The target is the HTH-type transcriptional repressor AseR from Bacillota.

Target sequence: MVPVESSPSAKVNGDMAAAFKALSDGTRLGVLRMLTSGELCACELLEGFHISQPTLSYHMNMLCGAGLVNARRDGAWVHYSLNRERLRAVRAQLDEIIDDNGSNGDDHKWCCSGGSMTSC

Starting binder: MSEVERALRRIRELAASGDKANKDEMLRILVDLAAEGAADYFQQAYYAFRDFLVKNFGEDDPEGQRWRARARELRRLMHRLYEERKRQQQQ

Computed backbone of the complex, before any changes:
């Protein structure tokens, strides 16, 4: 794990870690899947799970707090929708790790963390 | 205290008892709240009833499934009526 001692990378990694923490739950992943086809109210989300309303509310607060889901109140109803822009940003961070075609001109690709520079 | 406030209090009391026999009276309260058009009170009562059913019946229990389905259909009807009323108010 990269140390978090006052570096710009530590803040970016912290933001991503928060997003992945919110994603690291089966119920919350199920919620996101239900929302792929559009906005749903809390009642409709509950139909997909055998959990109490307070338990769903906890999960929704985690998702909303990480910016992955938006909430909208319409009278007696609370509606939830995906924050697709945020989800795409999370995907893009993973793509930066996966995408190995990013040499910077003449730069060699260096192996990580051994204390020496080697060609991979 | 209003009739709808008494109904919400009553369904919450019944849910807290944990007695499965109370499900019949709880559904009647939901029907009455739907008939009154009290959308906010209905929604709160619906959550109390659904949470009671989830707590007191297993996910695969056929009786629990039937009662959750009954509650769900009433909720969907109430939601449809709410949306129809909202559309009429916008005209």
């Amino acid at each position: 794990m990269v140390p978090v001692e006052s570096s710009p990378s530590a803040k970016v990694n912290g933001d991503m870690a928060a997003a992945f923490k919110a994603l690291s739950d089966g119920t919350r992943l199920g919620v996101l899947r239900m929302l792929t086809s559009g906005e749903l109210c809390a009642c409709e989300l509950l139909e997909g799970f055998h959990i109490s309303q307070p338990t769903l509310s906890y999960h929704m607060n985690m998702l909303c707090g990480a910016g992955l889901v938006n909430a909208r109140r319409d009278g007696a109803w609370v509606h939830y929708s995906l924050n697709r822009e945020r989800l795409r940003a999370v995907r893009a961070q993973l793509d930066e790790i996966i995408d190995d075609n990013g040499s910077n001109g003449d730069d060699h690709k260096w192996c990580c963390s051994g204390g020496s520079m080697t060609s991979c | 205290m209003s009739e709808v406030e008494r109904a919400l209090r009553r369904i919450r009391e019944l849910a807290a008892s944990g007695d499965k026999a109370n499900k019949d009276e709880m559904l009647r309260i939901l029907v009455d709240l739907a008939a009154e058009g009290a959308a906010d009170y209905f929604q709160q009562a619906y959550y109390a009833f659904r949470d009671f059913l989830v707590k007191n019946f297993g996910e695969d229990d056929p009786e629990g499934q039937r009662w959750r389905a009954r509650a769900r259909e009433l909720r969907r009807l109430m939601h449809r009526l709410y949306e129809e009323r909202k559309r009429q108010q916008q005209q």

All structures and binding effects here were computed, and only experiments could confirm them.

## Trial 1: Glu59 to Trp

At first pass, changing the binder's Glu59 to Trp seemed to hurt predicted binding. This loop residue had rested against target His50, and the larger ring also reached target Phe49. However, binder Val54 lost its backbone hydrogen bond to target His50, suggesting that the bulk disturbed neighboring contacts. The change was dropped.

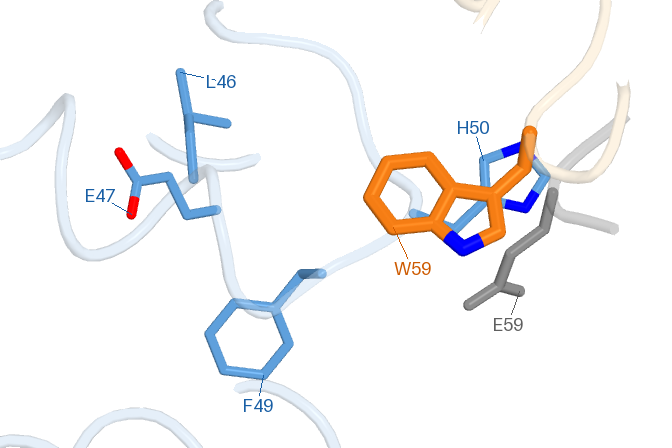
Glu59 to Trp near target Phe49 and His50, with the old side chain gray, the new one orange and target residues blue. Only one of the repeated predictions is pictured each time, with dashes for its possible hydrogen bonds; only those that persist from model to model count as bonds in the text.

## Trial 2: Asp51 to Asn, Arg72 to Lys

The variant combining Asp51 to Asn and Arg72 to Lys was predicted to bind less tightly than the parent sequence. Asn51, in binder helix 3, kept the hydrogen bond to the target's Gln53 backbone, and Lys72, in helix 4, still touched target Glu47. Binder Arg76 lost its salt bridge to Glu47, which may explain the decline. Neither change could be blamed alone, and the pair was dropped.

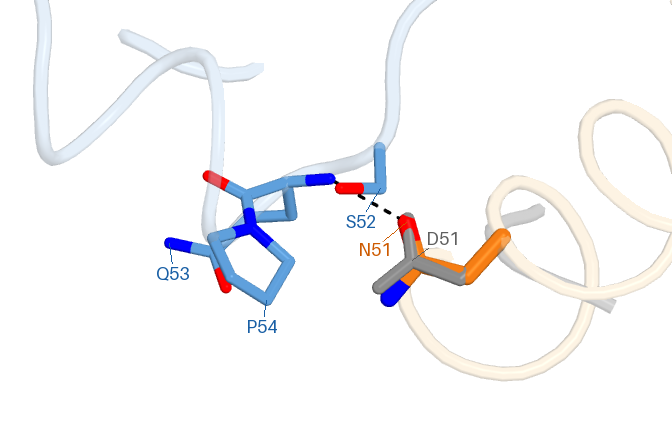
Asp51 to Asn beside target Ser52, Gln53 and Pro54.

## Trial 3: Asp51 to Tyr, Arg68 to Asn

With Asp51 to Tyr and Arg68 to Asn, expected affinity decreased sharply. Binder Asp51 had sat against target Ser52 and Gln53, while Arg68 only grazed target His50. The variant could not be placed reliably on the target, so crowding by tyrosine remained a guess. Both changes were discarded.

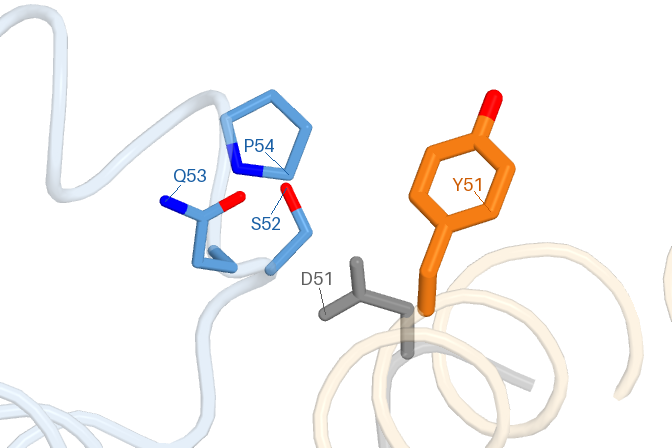
Asp51 to Tyr beside target Ser52, Gln53 and Pro54.

## Trial 4: Gln43 to Val, Arg76 to Lys

For the variant with Gln43 to Val and Arg76 to Lys, predicted affinity rose above the parent sequence's. In binder helix 3, Val43 kept the contact with target Trp77 and added target Ala76, plausibly because a compact hydrophobic group suited that nonpolar patch. Lys76 gave up the salt bridge to target Glu47, while binder Tyr82 gained a hydrogen bond to target Asp74. Credit could not be divided, and both changes were carried forward.

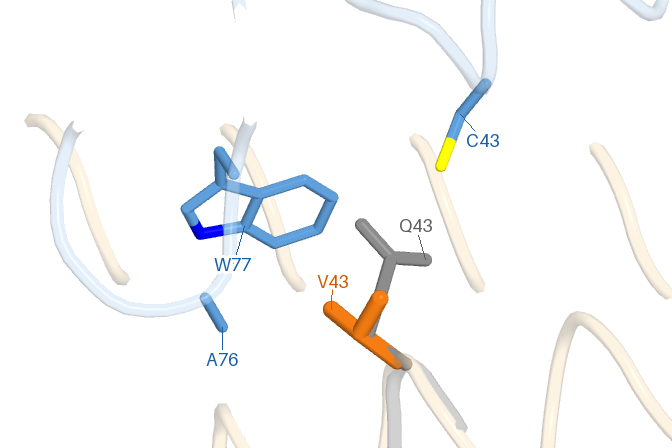
Gln43 to Val near target Cys43, Ala76 and Trp77.

## Trial 5: Tyr46 to Met

Tyr46 to Met looked neutral for predicted binding. The binder's helix 3 ring had leaned on target Cys43, which methionine hardly reached. A new salt bridge between binder Arg75 and target Glu44 may have offset the loss. Tyr46 stayed.

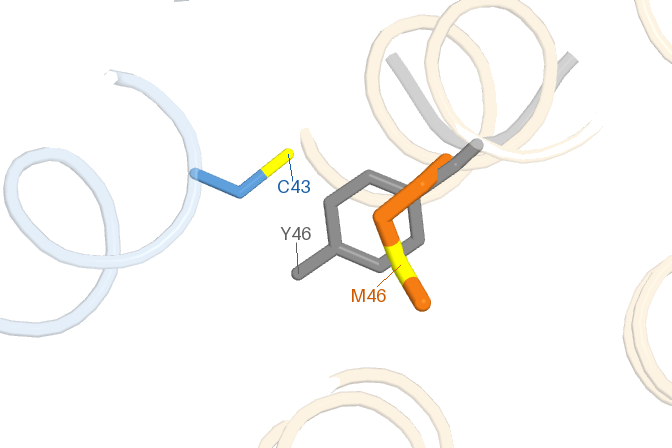
Tyr46 to Met beside target Cys43.

## Trial 6: Val43 to Phe

The modelled complex with the Val43 to Phe variant was far weaker than with the parent sequence. Phenylalanine met target Trp77 but lost Ala76, and binder Tyr46 and Arg75 lost contact with target Cys43 and Trp77, respectively. The ring was probably too large for the site, and Val43 stayed.

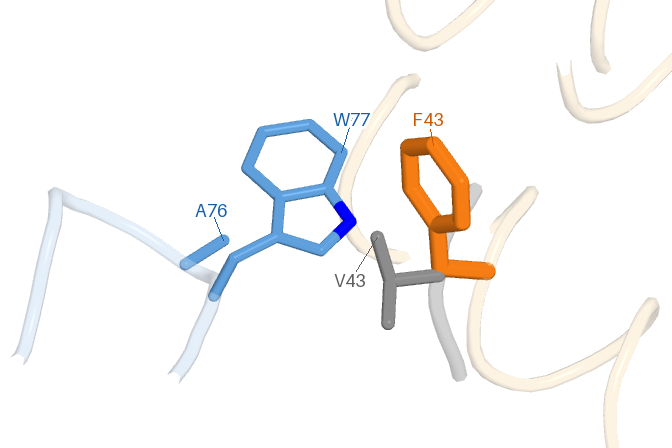
Val43 to Phe beside target Ala76 and Trp77.

## Trial 7: Asp40 to Ala, Glu83 to Asp

Given Asp40 to Ala and Glu83 to Asp, expected affinity stayed put. Alanine in binder helix 3 nearly lost contact with target Ala76. In helix 4, the shorter acid still left a negative charge near target Asp74, so any repulsion presumably persisted. Neither change was kept.

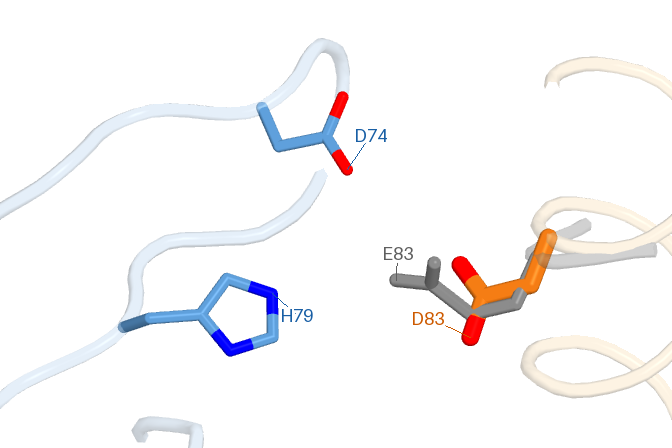
Glu83 to Asp near target Asp74 and His79.

## Trial 8: Asp40 to Asn, Tyr82 to Asn

For the variant with Asp40 to Asn and Tyr82 to Asn, computed affinity fell. Binder Asn40 preserved the contact with target Ala76. Tyr82 had hydrogen-bonded to target Asp74 and lain against Trp77, whereas the short Asn82 only brushed Trp77. Losing the ring and its hydroxyl was the likelier cause, though it was not isolated. Both changes were dropped.

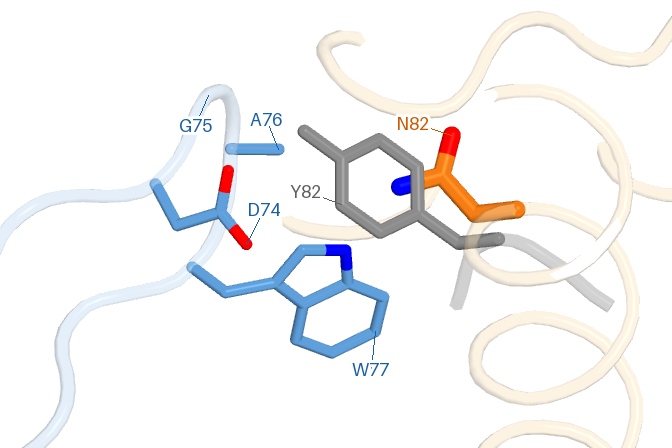
Tyr82 to Asn near target Asp74, Gly75, Ala76 and Trp77.

## Trial 9: Asp51 to Pro

Asp51 to Pro appeared to hurt predicted binding badly. Proline made no lasting target contact, giving up Ser52 and the Gln53 backbone, and binder Arg50 lost its hydrogen bonds to the target's Leu46 and Phe49 backbones. Lacking an amide hydrogen, proline probably also distorted helix 3. Asp51 stayed.

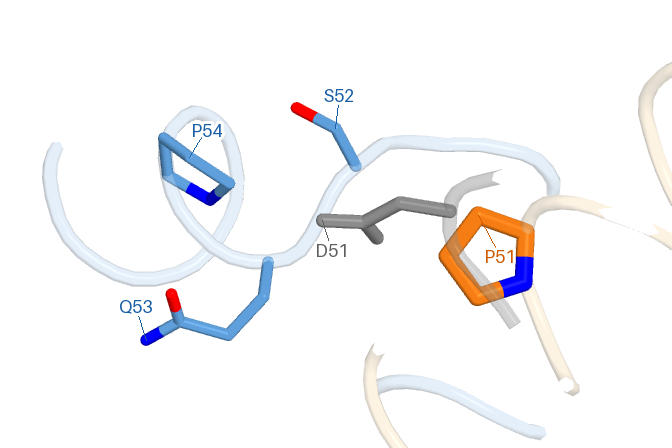
Asp51 to Pro beside target Ser52, Gln53 and Pro54.

## Trial 10: Arg72 to Lys

The Arg72 to Lys variant was predicted to bind more tightly than the parent sequence. Both side chains touched target Glu47, but binder Tyr46 and Arg50 now reached it too, Tyr46 through a hydrogen bond. The slimmer lysine may have left them room while retaining a positive charge. It was carried forward, having fared differently in trial 2, where it accompanied Asn51 in an earlier parent sequence.

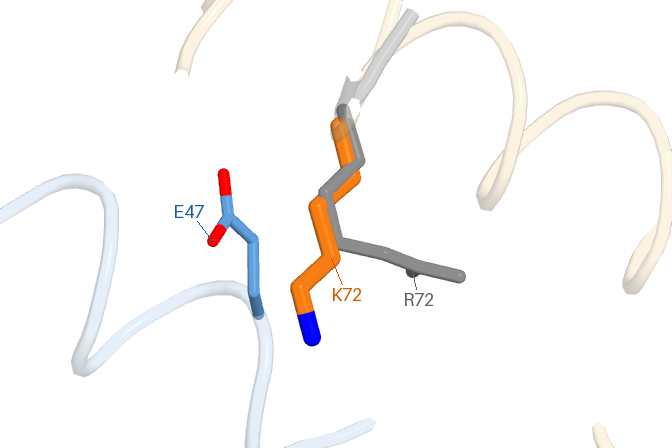
Arg72 to Lys beside target Glu47.

## Trial 11: Asp40 to Glu, Arg50 to Glu

With Asp40 to Glu and Arg50 to Glu, expected affinity decreased steeply. Binder Glu40 still touched target Ala76. Arg50, in helix 3, had donated hydrogen bonds to the target's Leu46 and Phe49 backbones and touched Glu47; Glu50 instead lay by Gln53 and Pro54 as the binder shifted. An acid cannot donate such bonds and may have been repelled by Glu47. The pair was discarded.

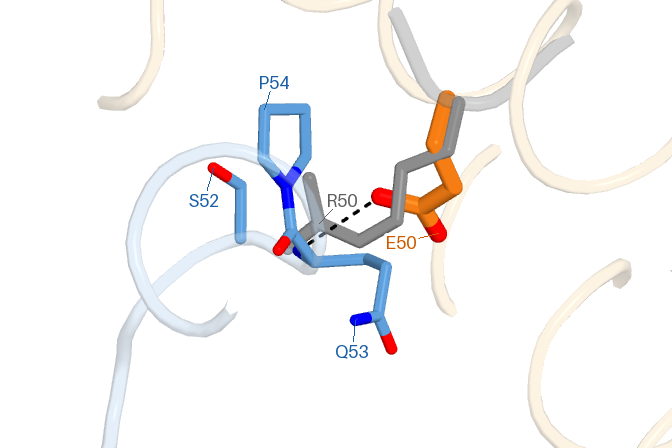
Arg50 to Glu near target Ser52, Gln53 and Pro54, with the old binder laid onto the new pose.

## Trial 12: Asp40 to His, Arg75 to Gln

For the variant with Asp40 to His and Arg75 to Gln, predicted affinity fell. Binder His40 scarcely reached target Ala76. Gln75, in helix 4, still met target Cys43 but lost Trp77 and the salt bridge to Glu47. The missing charge and reach probably mattered most, although the changes were not separated. Neither was kept.

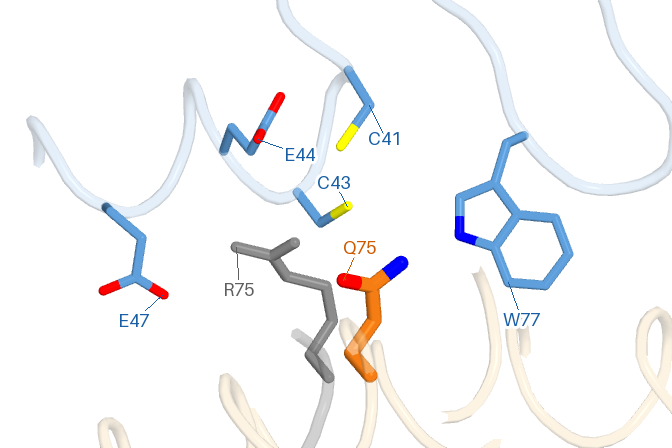
Arg75 to Gln among target Cys41, Cys43, Glu44, Glu47 and Trp77.

## Trial 13: Ser17 to Ala, Arg50 to His

Together, Ser17 to Ala and Arg50 to His seemed to help predicted binding. Position 17, in binder helix 1, had no stable target contact either way. Binder His50 stayed against target Leu46 and traded arginine's hydrogen bonds for one to the target's Ile51 backbone. Binder Arg68 now hydrogen-bonded to the target's Phe49 backbone and His50, perhaps using space the arginine had vacated. A contribution from Ala17 could not be excluded, and both changes were carried forward.

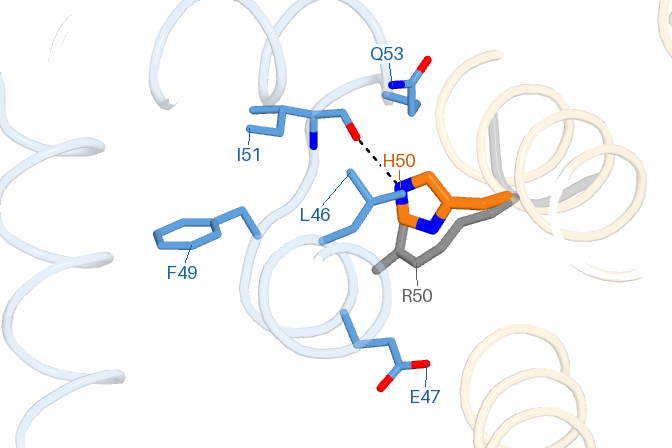
Arg50 to His near target Leu46, Glu47, Phe49, Ile51 and Gln53.

## Trial 14: Asp51 to Asn

The Asp51 to Asn variant was predicted to bind about as tightly as the parent sequence. The similarly sized amide kept the contact with target Ser52 and the hydrogen bond to the Gln53 backbone, suggesting that the charge was dispensable here. Asp51 stayed.

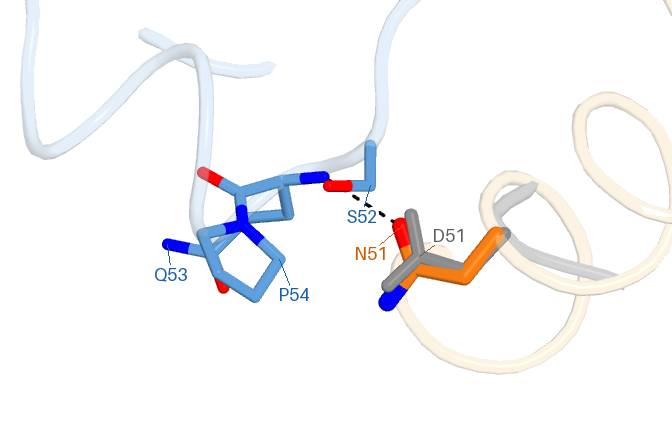
Asp51 to Asn beside target Ser52, Gln53 and Pro54.

## Trial 15: Tyr46 to Phe

With Tyr46 to Phe, expected affinity held steady. The binder's ring still lay against target Cys43 and Glu47, so the lost hydrogen bond to Glu47 apparently contributed little. Tyr46 was retained.

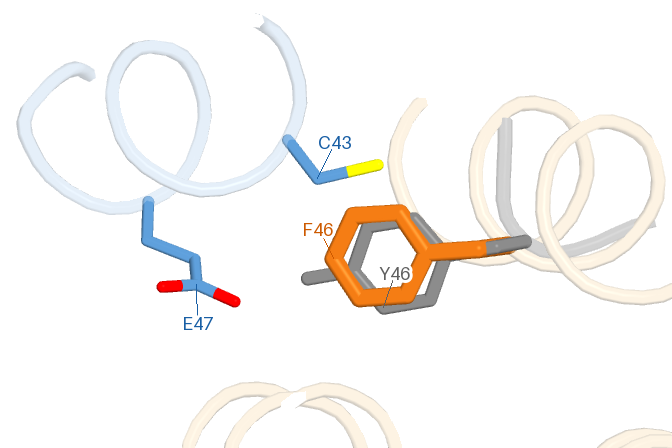
Tyr46 to Phe beside target Cys43 and Glu47.

## Trial 16: His79 to Gln

For the His79 to Gln variant, computed affinity stayed level. This residue in binder helix 4 kept its contact with target Trp77 and lost target Cys41, which seemed to matter little. The change was not adopted.

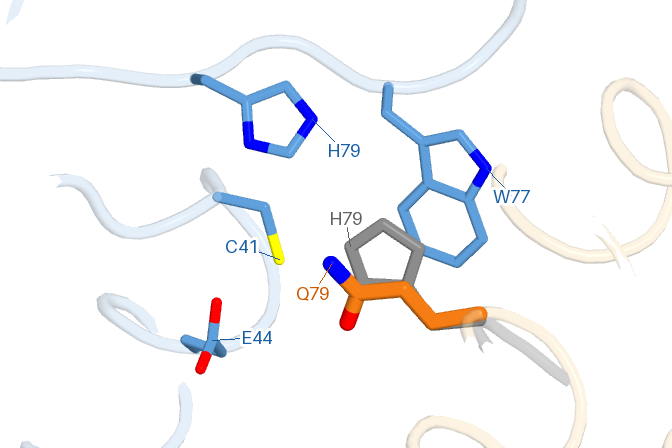
Binder His79 to Gln near target Cys41, Glu44, Trp77 and His79.

## What the target favored

The best design came from trial 13 and was predicted to bind far better than the start, with a confidently modelled interface. It carried Ser17 to Ala, Gln43 to Val, Arg50 to His, Arg72 to Lys and Arg76 to Lys.

Final binder: MSEVERALRRIRELAAAGDKANKDEMLRILVDLAAEGAADYFVQAYYAFHDFLVKNFGEDDPEGQRWRARAKELRKLMHRLYEERKRQQQQ

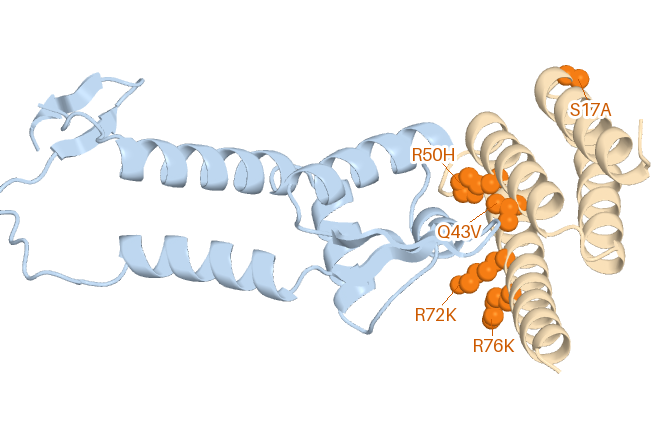
The final complex, with the target pale blue, the binder pale orange and side chains that differ from the start as orange spheres.

Binder helices 3 and 4 carried most of the interface. Near target Trp77 and Asp74, the predictions favored a small hydrophobic residue at binder position 43 and tyrosine at 82. Around target Glu47, they favored lysine at binder position 72 and arginine at 75. Along target Leu46 to Gln53, they favored hydrogen bonds to the backbone, supplied by binder His50, Arg68 and a small polar residue at 51. The preferences at 50, 75 and 82 rested on paired changes, and binder Tyr47 and Val54 made contacts but were never varied.

Binder position 46 tolerated Met or Phe, and 79 tolerated Gln. The predictions argued against bulky rings at 43 and 59 and proline at 51, and, less certainly, against tyrosine at 51 and an acid at 50.